# Side-chain replacements in a minibinder against a DUF3800 domain-containing protein

An arginine on a loop of the target, a DUF3800 domain-containing protein, meets three side chains of a 66-residue helical minibinder: a glutamate, an isoleucine and a phenylalanine. All structures and outcomes here are computed predictions, untested by experiment.

Target sequence: MTQKFYCYVDETGQDTRGELFIVTVVVADQERDQLRQACEEIERDSRKGRRKWVKTKYNRRLAYIQQVVERPIFVGKLNFVVYQDSQDYPSLTVQTIVRALNATGETDYKATILIDGLPRSLERDVGLRLRRSGVRAKKVRGLKDEADALIRLADAICGLVRAAIQGRPAMQALFERAIQTGILRDLSEE

Starting binder sequence: NPDDEVRRAFRELERAIRSGNLQEAEAALEDFIQELAQAGVPLRVQREIFQDLDPYIQRRLAGDDQ

This is the structural model for those sequences.
């Protein structure tokens, strides 16, 4: 039985012109529906709702992340890489997806890759790059950020990582806890 | 307009500081910096502003003035 993966991908930092670029890959397996439901519960309880991170007031951002870090269902699902000194964003995004799928330890799989804001015209090129890098990418599609709680989770994790790198005390503490508990995996050195 | 949002966020920060509520002031500072970011303020400047204002807020509202 071939493993099915769904990867929800977002990035941040293009505004820094290569100084900082962060890619998050949420890797969902057979628990995808439960993961989505957990995210939707957290969105309600935090009052973040379906807003993008940049449109969410800080207290709601904080409440959202606190709840994500406390739920074991996210262990092994949330991966990120921090890049510096590069503006080759498509290659960096592909590289992060490769690392995230390699981190699963599965070699016999089919992956659906859902990337926030990917133009339809670029879907085939990204798919080709992924397959040339050894990823068993069954489908590559752009996804609207408001369409799925799991893409919104990827957006929020990008925001958390960025805030932690900038030394913001509360977010840095939650980031460190997420790393320690295995909820968040830093793939930057792989 | 990003500049109008920045001014509004700064006034909200001032109001939160005057209210004496540390948690509200901390959140208002972060919201203010987020509006600066959306207005194009570089990361280095965002960090400098946080490093200037957060210690002031902590001293004033965490009992330093009491």
């Amino acid at each position: 039985m071939t493993q099915k993966f769904y990867c929800y991908v977002d990035e941040t930092g293009q505004d820094t012109r290569g100084e900082l670029f962060i890619v998050t890959v949420v890797v969902a397996d057979q628990e995808r529906d439960q993961l989505r439901q957990a995210c939707e519960e957290i969105e309600r309880d935090s009052r973040k709702g379906r807003r993008k991170w940049v449109k969410t007031k800080y207290n709601r951002r904080l409440a959202y992340i606190q709840q994500v870090v406390e739920r074991p269902i996210f262990v092994g699902k949330l991966n990120f890489v921090v890049y510096q000194d590069s503006q080759d964003y498509p290659s960096l995004t592909v590289q992060t997806i490769v690392r995230a799928l390699n981190a699963t330890g599965e070699t016999d799989y089919k992956a659906t890759i859902l990337i926030d804001g990917l133009p339809r015209s670029l879907e085939r090129d990204v798919g080709l790059r992924l397959r040339r890098s050894g990823v068993r990418a069954k489908k590559v599609r752009g996804l609207k950020d408001e369409a799925d709680a799991l893409i919104r989770l990827a957006d929020a994790i990008c925001g958390l990582v960025r805030a932690a790198i900038q030394g913001r005390p509360a977010m840095q503490a939650l980031f460190e806890r997420a790393i320690q508990t295995g909820i968040l995996r830093d793939l930057s050195e792989e | 307009n990003p500049d109008d949002e920045v001014r509004r966020a700064f006034r909200e920060l001032e109001r939160a500081i005057r209210s004496g509520n540390l948690q509200e002031a901390e959140a208002a500072l972060e919201d203010f910096i987020q509006e600066l970011a959306q207005a194009g303020v570089p990361l280095r400047v965002q960090r400098e502003i946080f490093q200037d204002l957060d210690p002031y807020i902590q001293r004033r509202l965490a009992g330093d003035d009491q």

That arginine is the target's Arg168. Every replacement is made in the binder and compared with the best design so far.

## Trial 1: aspartate in place of Asn21

Q: The binder's Asn21 sits in a loop, with no lasting target contact. What is the predicted verdict on aspartate here?

A: Neutral, so the starting design stays. Asp21 also makes no lasting contact, which probably explains the tolerance. The binder's Glu12 and Asp31 lose contact with target Lys57 at no apparent cost.

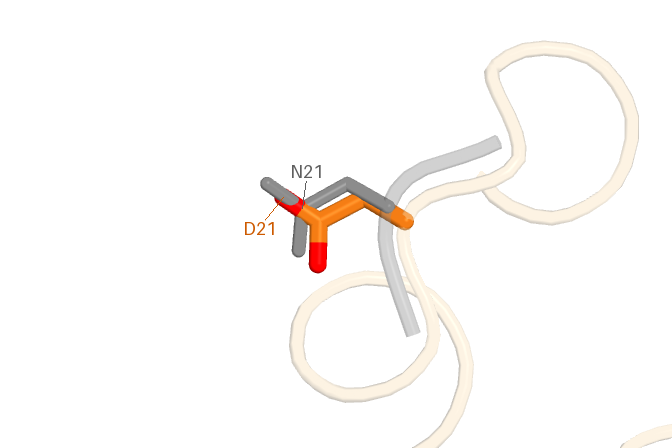
Aspartate (orange) in place of Asn21 (gray), with no target residue (blue in other close-ups) near enough to draw. The close-ups each come from a single predicted structure, whose polar contacts are dashed; the discussion ignores those that don't recur across predictions.

## Trial 2: tyrosine in place of Gln34

Q: Gln34, on binder helix 2, rests against target Val54 and Arg61 and hydrogen-bonds to the latter. True or false: tyrosine would boost predicted affinity.

A: False; predicted affinity drops sharply, and Gln34 stays. No reliable binding arrangement emerges. Tyrosine's hydroxyl-tipped ring may reach too far for this spot.

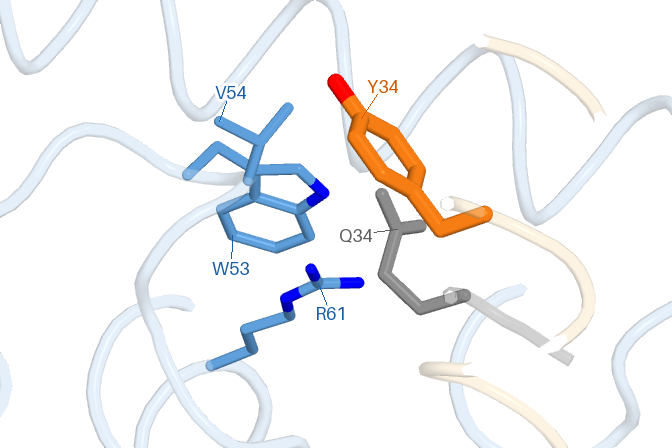
Tyrosine in place of Gln34, with target Trp53, Val54 and Arg61.

## Trial 3: arginine in place of Glu30

Q: Glu30, on binder helix 2, lies against target Tyr58 and forms a salt bridge with Arg168. Does arginine cost us any predicted binding?

A: Yes, a great deal, so Glu30 stays. The binder can no longer be placed with confidence, plausibly because the salt bridge gives way to two positive charges facing each other.

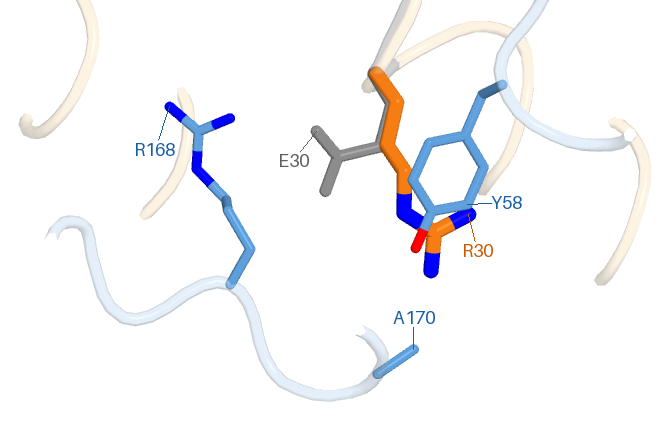
Arginine in place of Glu30, laid onto the earlier design's pose, with target Tyr58, Arg168 and Ala170.

## Trial 4: alanine in place of Glu35

Q: Glu35, on binder helix 2, has no consistent target partner. What is the predicted binding consequence of alanine?

A: Improvement. Ala35 is carried forward. It has no consistent partner either, and binder Leu43 loses contact with target Thr16, so the contacts do not explain the gain. Alanine's preference for helices may contribute.

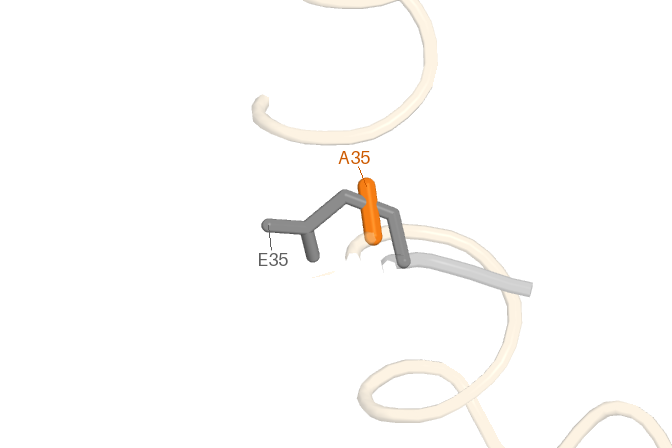
Alanine in place of Glu35, with no target residue near enough to draw.

## Trial 5: leucine in place of Phe50

Q: Phe50, on binder helix 3, lies against target Arg168 and Pro169. What is the predicted verdict on leucine?

A: Strongly detrimental, and Phe50 stays. The modelled complex becomes uncertain. Leucine is still hydrophobic, which suggests that this surface needs the breadth or flat face of an aromatic ring.

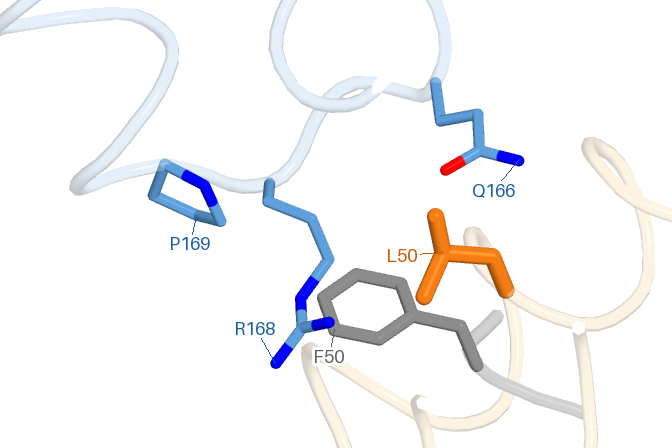
Leucine in place of Phe50, with target Gln166, Arg168 and Pro169.

## Trial 6: aspartate in place of Phe50

Q: The binder's Phe50 ring covers target Arg168 and Pro169. True or false: aspartate would raise predicted affinity.

A: False; predicted affinity falls steeply, and the ring is kept. No dependable pose is found. Aspartate could in principle pair with arginine, but it is probably too small and polar to replace the ring's packing.

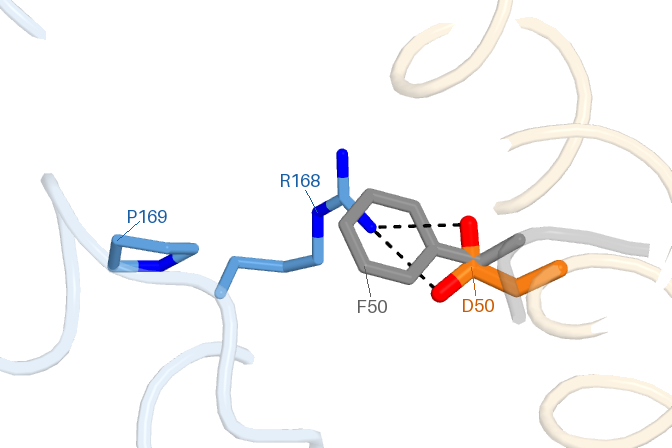
Aspartate in place of Phe50, with target Arg168 and Pro169.

## Trial 7: phenylalanine in place of Gln34

Q: The binder's Gln34 now hydrogen-bonds to target Arg61 and the Val54 backbone, touching both residues. Does phenylalanine cost us any predicted binding?

A: No cost; predicted binding holds, though without a gain Gln34 stays. Phe34 nestles against target Trp53, Val54 and Arg61. Binder Asp31 gains a salt bridge to target Arg61, and binder Leu43 reaches target Thr16 and Glu19. These contacts may offset the lost hydrogen bonds. The contrast with tyrosine hints at its hydroxyl, although that variant also still has Glu35.

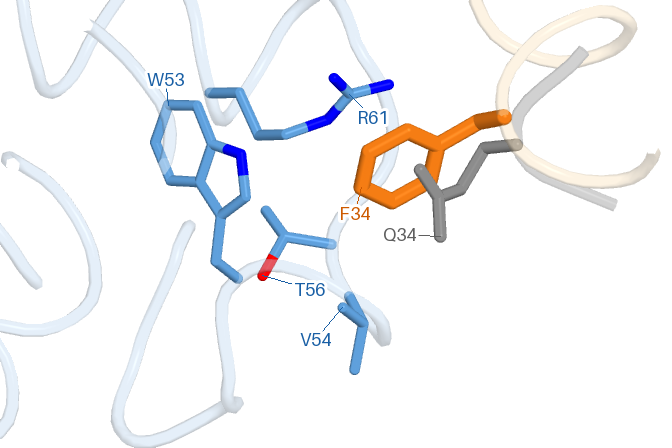
Phenylalanine in place of Gln34, with target Trp53, Val54, Thr56 and Arg61.

## Trial 8: valine in place of Glu30

Q: The binder's Glu30 touches target Tyr58 and pairs with Arg168. What verdict describes valine's predicted effect on binding?

A: Decline. It is a large one, and Glu30 stays. The binder's position becomes uncertain, probably because short, uncharged valine cannot form the salt bridge. Its branched shape also suits helices poorly.

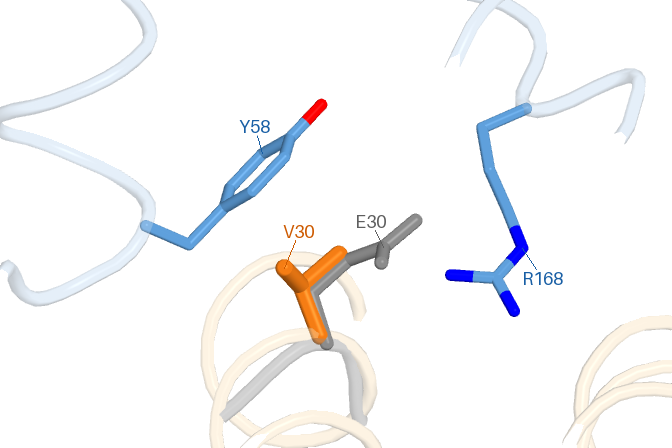
Valine in place of Glu30, laid onto the earlier design's pose, with target Tyr58 and Arg168.

## Trial 9: glutamate in place of Phe50

Q: The binder's Phe50 sits against target Arg168 and Pro169. What is the predicted verdict on glutamate, which reaches farther than aspartate?

A: Severely detrimental, so Phe50 remains. Again no trustworthy complex emerges. Even with extra reach, a negative charge seems a poor substitute for aromatic packing.

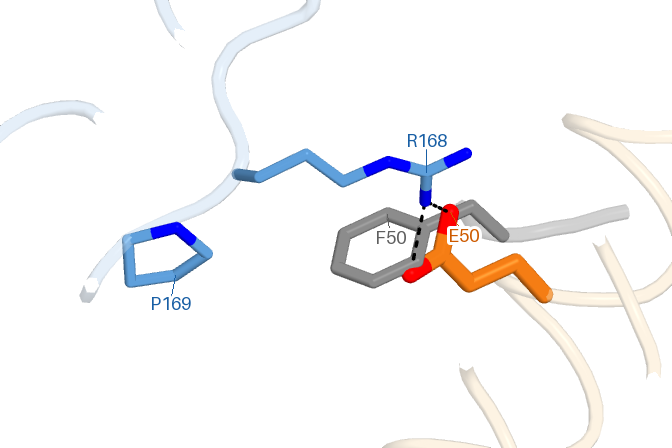
Glutamate in place of Phe50, with target Arg168 and Pro169.

## Trial 10: histidine in place of Gln38

Q: Gln38, on binder helix 2, hydrogen-bonds to the backbone of target Val54. True or false: histidine would boost predicted affinity.

A: False; predicted affinity goes down, and Gln38 stays. His38 only grazes target Lys55, although binder Leu43 regains target Thr16. The stiffer ring probably cannot reproduce the flexible amide's hydrogen bond.

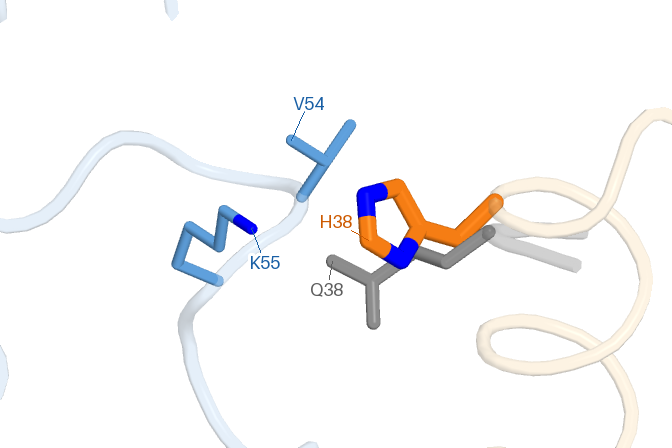
Histidine in place of Gln38, with target Val54 and Lys55.

## Trial 11: arginine in place of Glu30, alongside Ala35

Q: With Ala35 in the binder, Glu30 still meets target Tyr58 and Arg168. Does arginine cost us predicted binding in this setting?

A: Yes, the predicted loss is again large, and Glu30 stays. The binder has no credible placement, consistent with the same lost salt bridge and charge repulsion.

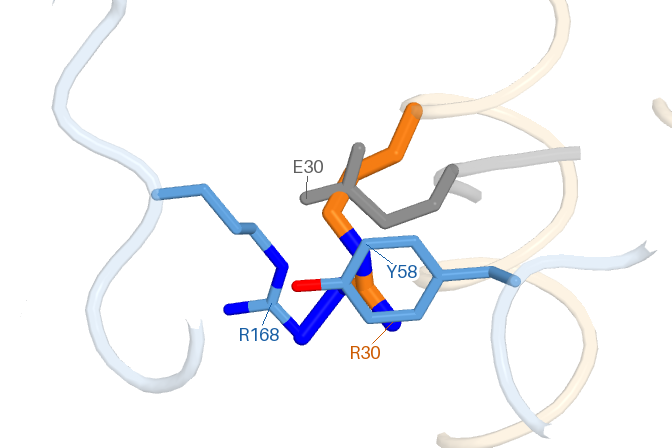
Arginine in place of Glu30, with target Tyr58 and Arg168.

## Trial 12: tyrosine in place of Asp54

Q: Asp54, on binder helix 3, makes no persistent target contact. What does tyrosine bring to predicted binding?

A: Improvement. Tyr54 joins Ala35 in the best design so far. It leans on target Pro169, while binder Gln34 stops packing against target Val54. Aromatic rings sit well on proline, so the gain likely comes from extending the patch that binder Phe50 covers.

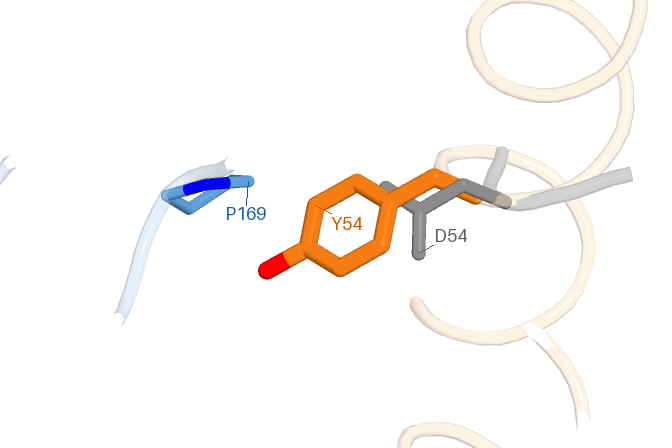
Tyrosine in place of Asp54, with target Pro169.

## Trial 13: aspartate in place of Gln34

Q: The binder's Gln34 now rests on target Arg61 and hydrogen-bonds to it. What is the predicted verdict on aspartate?

A: Detrimental, and Gln34 stays. Asp34 forms a salt bridge with Arg61 but loses the packing. Since glutamine and phenylalanine both fare better, a snug fit may matter more here than charge.

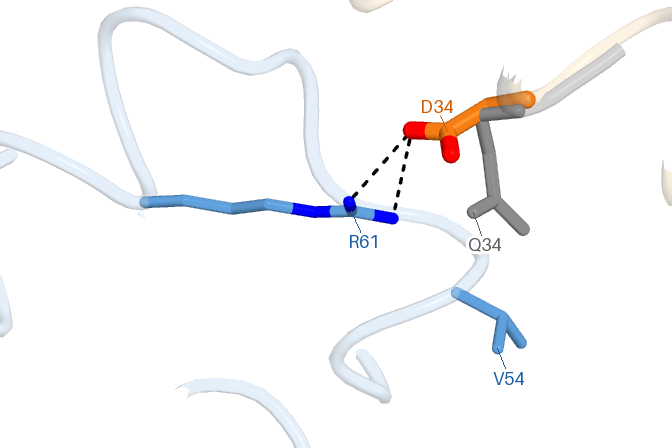
Aspartate in place of Gln34, with target Val54 and Arg61.

## Trial 14: valine in place of Ile33

Q: Ile33, on binder helix 2, only brushes target Arg168 at this stage. True or false: valine would raise predicted affinity.

A: False; predicted affinity stays about level, and Ile33 is kept. Val33 makes the same glancing contact, and binder Leu43 picks up target Thr16. So light a touch probably depends little on one carbon.

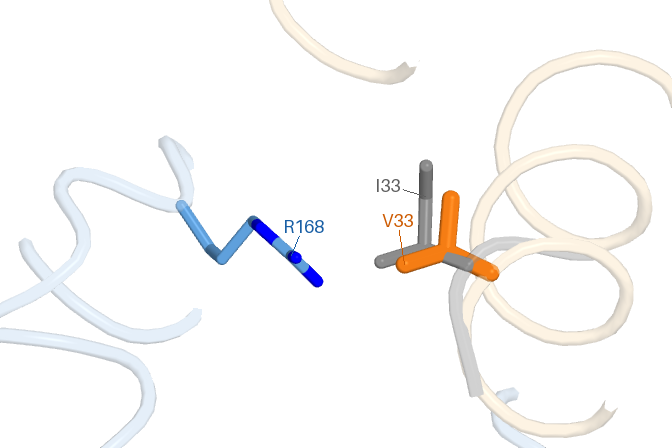
Valine in place of Ile33, with target Arg168.

## Trial 15: glutamate in place of Ala37

Q: Ala37, on binder helix 2, has no regular target partner. Does glutamate cost us any predicted binding?

A: No, it gains predicted binding, and Glu37 is carried forward. It forms a salt bridge with target Arg162, a charge that alanine leaves unanswered, and this likely drives the gain. Binder Arg47 also gains a hydrogen bond to target Gln166, and binder Leu43 settles against target Thr16.

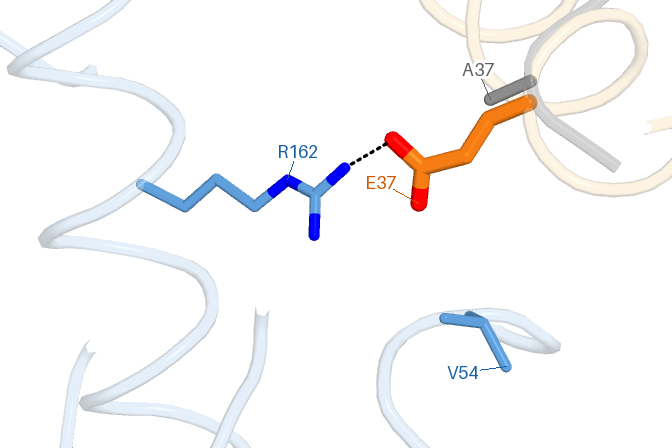
Glutamate in place of Ala37, with target Val54 and Arg162.

## Trial 16: phenylalanine in place of Glu30

Q: The binder's Glu30 now lies against target Tyr58 and Arg168, keeping its salt bridge. What verdict describes phenylalanine's predicted effect on binding?

A: Decline. The drop is large, and Glu30 stays. Phe30 touches both residues but forms no salt bridge. Binder Leu43 and Phe50 gain contacts with target Glu19 and Gly167 respectively, while binder Arg47 loses its hydrogen bond to target Gln166. Packing apparently cannot replace the negative charge.

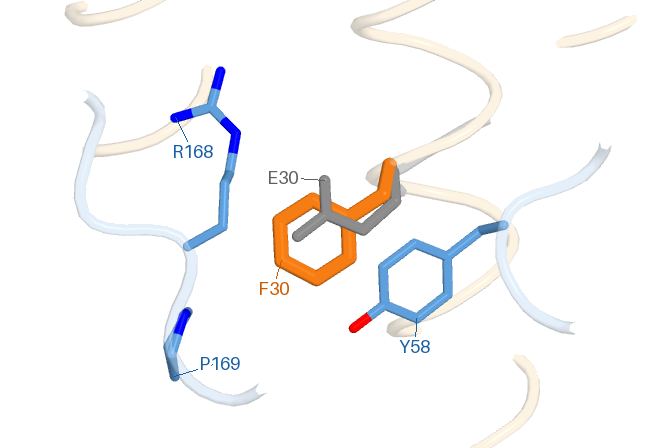
Phenylalanine in place of Glu30, with target Tyr58, Arg168 and Pro169.

## The best design and what the target wants

The best design overall carries Ala35, Glu37 and Tyr54. It is predicted to bind far better than the starting design, with a confidently modelled interface.

Final binder sequence: NPDDEVRRAFRELERAIRSGNLQEAEAALEDFIQALEQAGVPLRVQREIFQDLYPYIQRRLAGDDQ

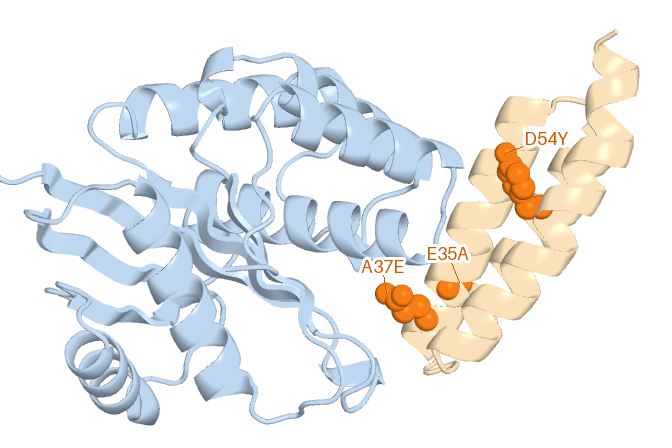
The whole final complex, with the target pale blue, the binder pale orange and side chains that differ from the start as orange spheres.

On binder helix 2, the predictions favor glutamates at 30 and 37, facing target Arg168 and Arg162. They also favor glutamine at 38 and alanine at the noncontacting position 35. Position 34 accepts glutamine or phenylalanine against target Arg61, and position 33 accepts isoleucine or valine. On helix 3, they favor aromatic rings: phenylalanine at 50 over target Arg168 and Pro169, and tyrosine at 54 on the same proline.

The predictions argue against removing the binder's negative charge at 30, and against leucine or an acid at 50, tyrosine or aspartate at 34, and histidine at 38. A nearby target arginine does not always call for an acid: charge pairing is favored at binder positions 30 and 37, and packing at 34 and 50.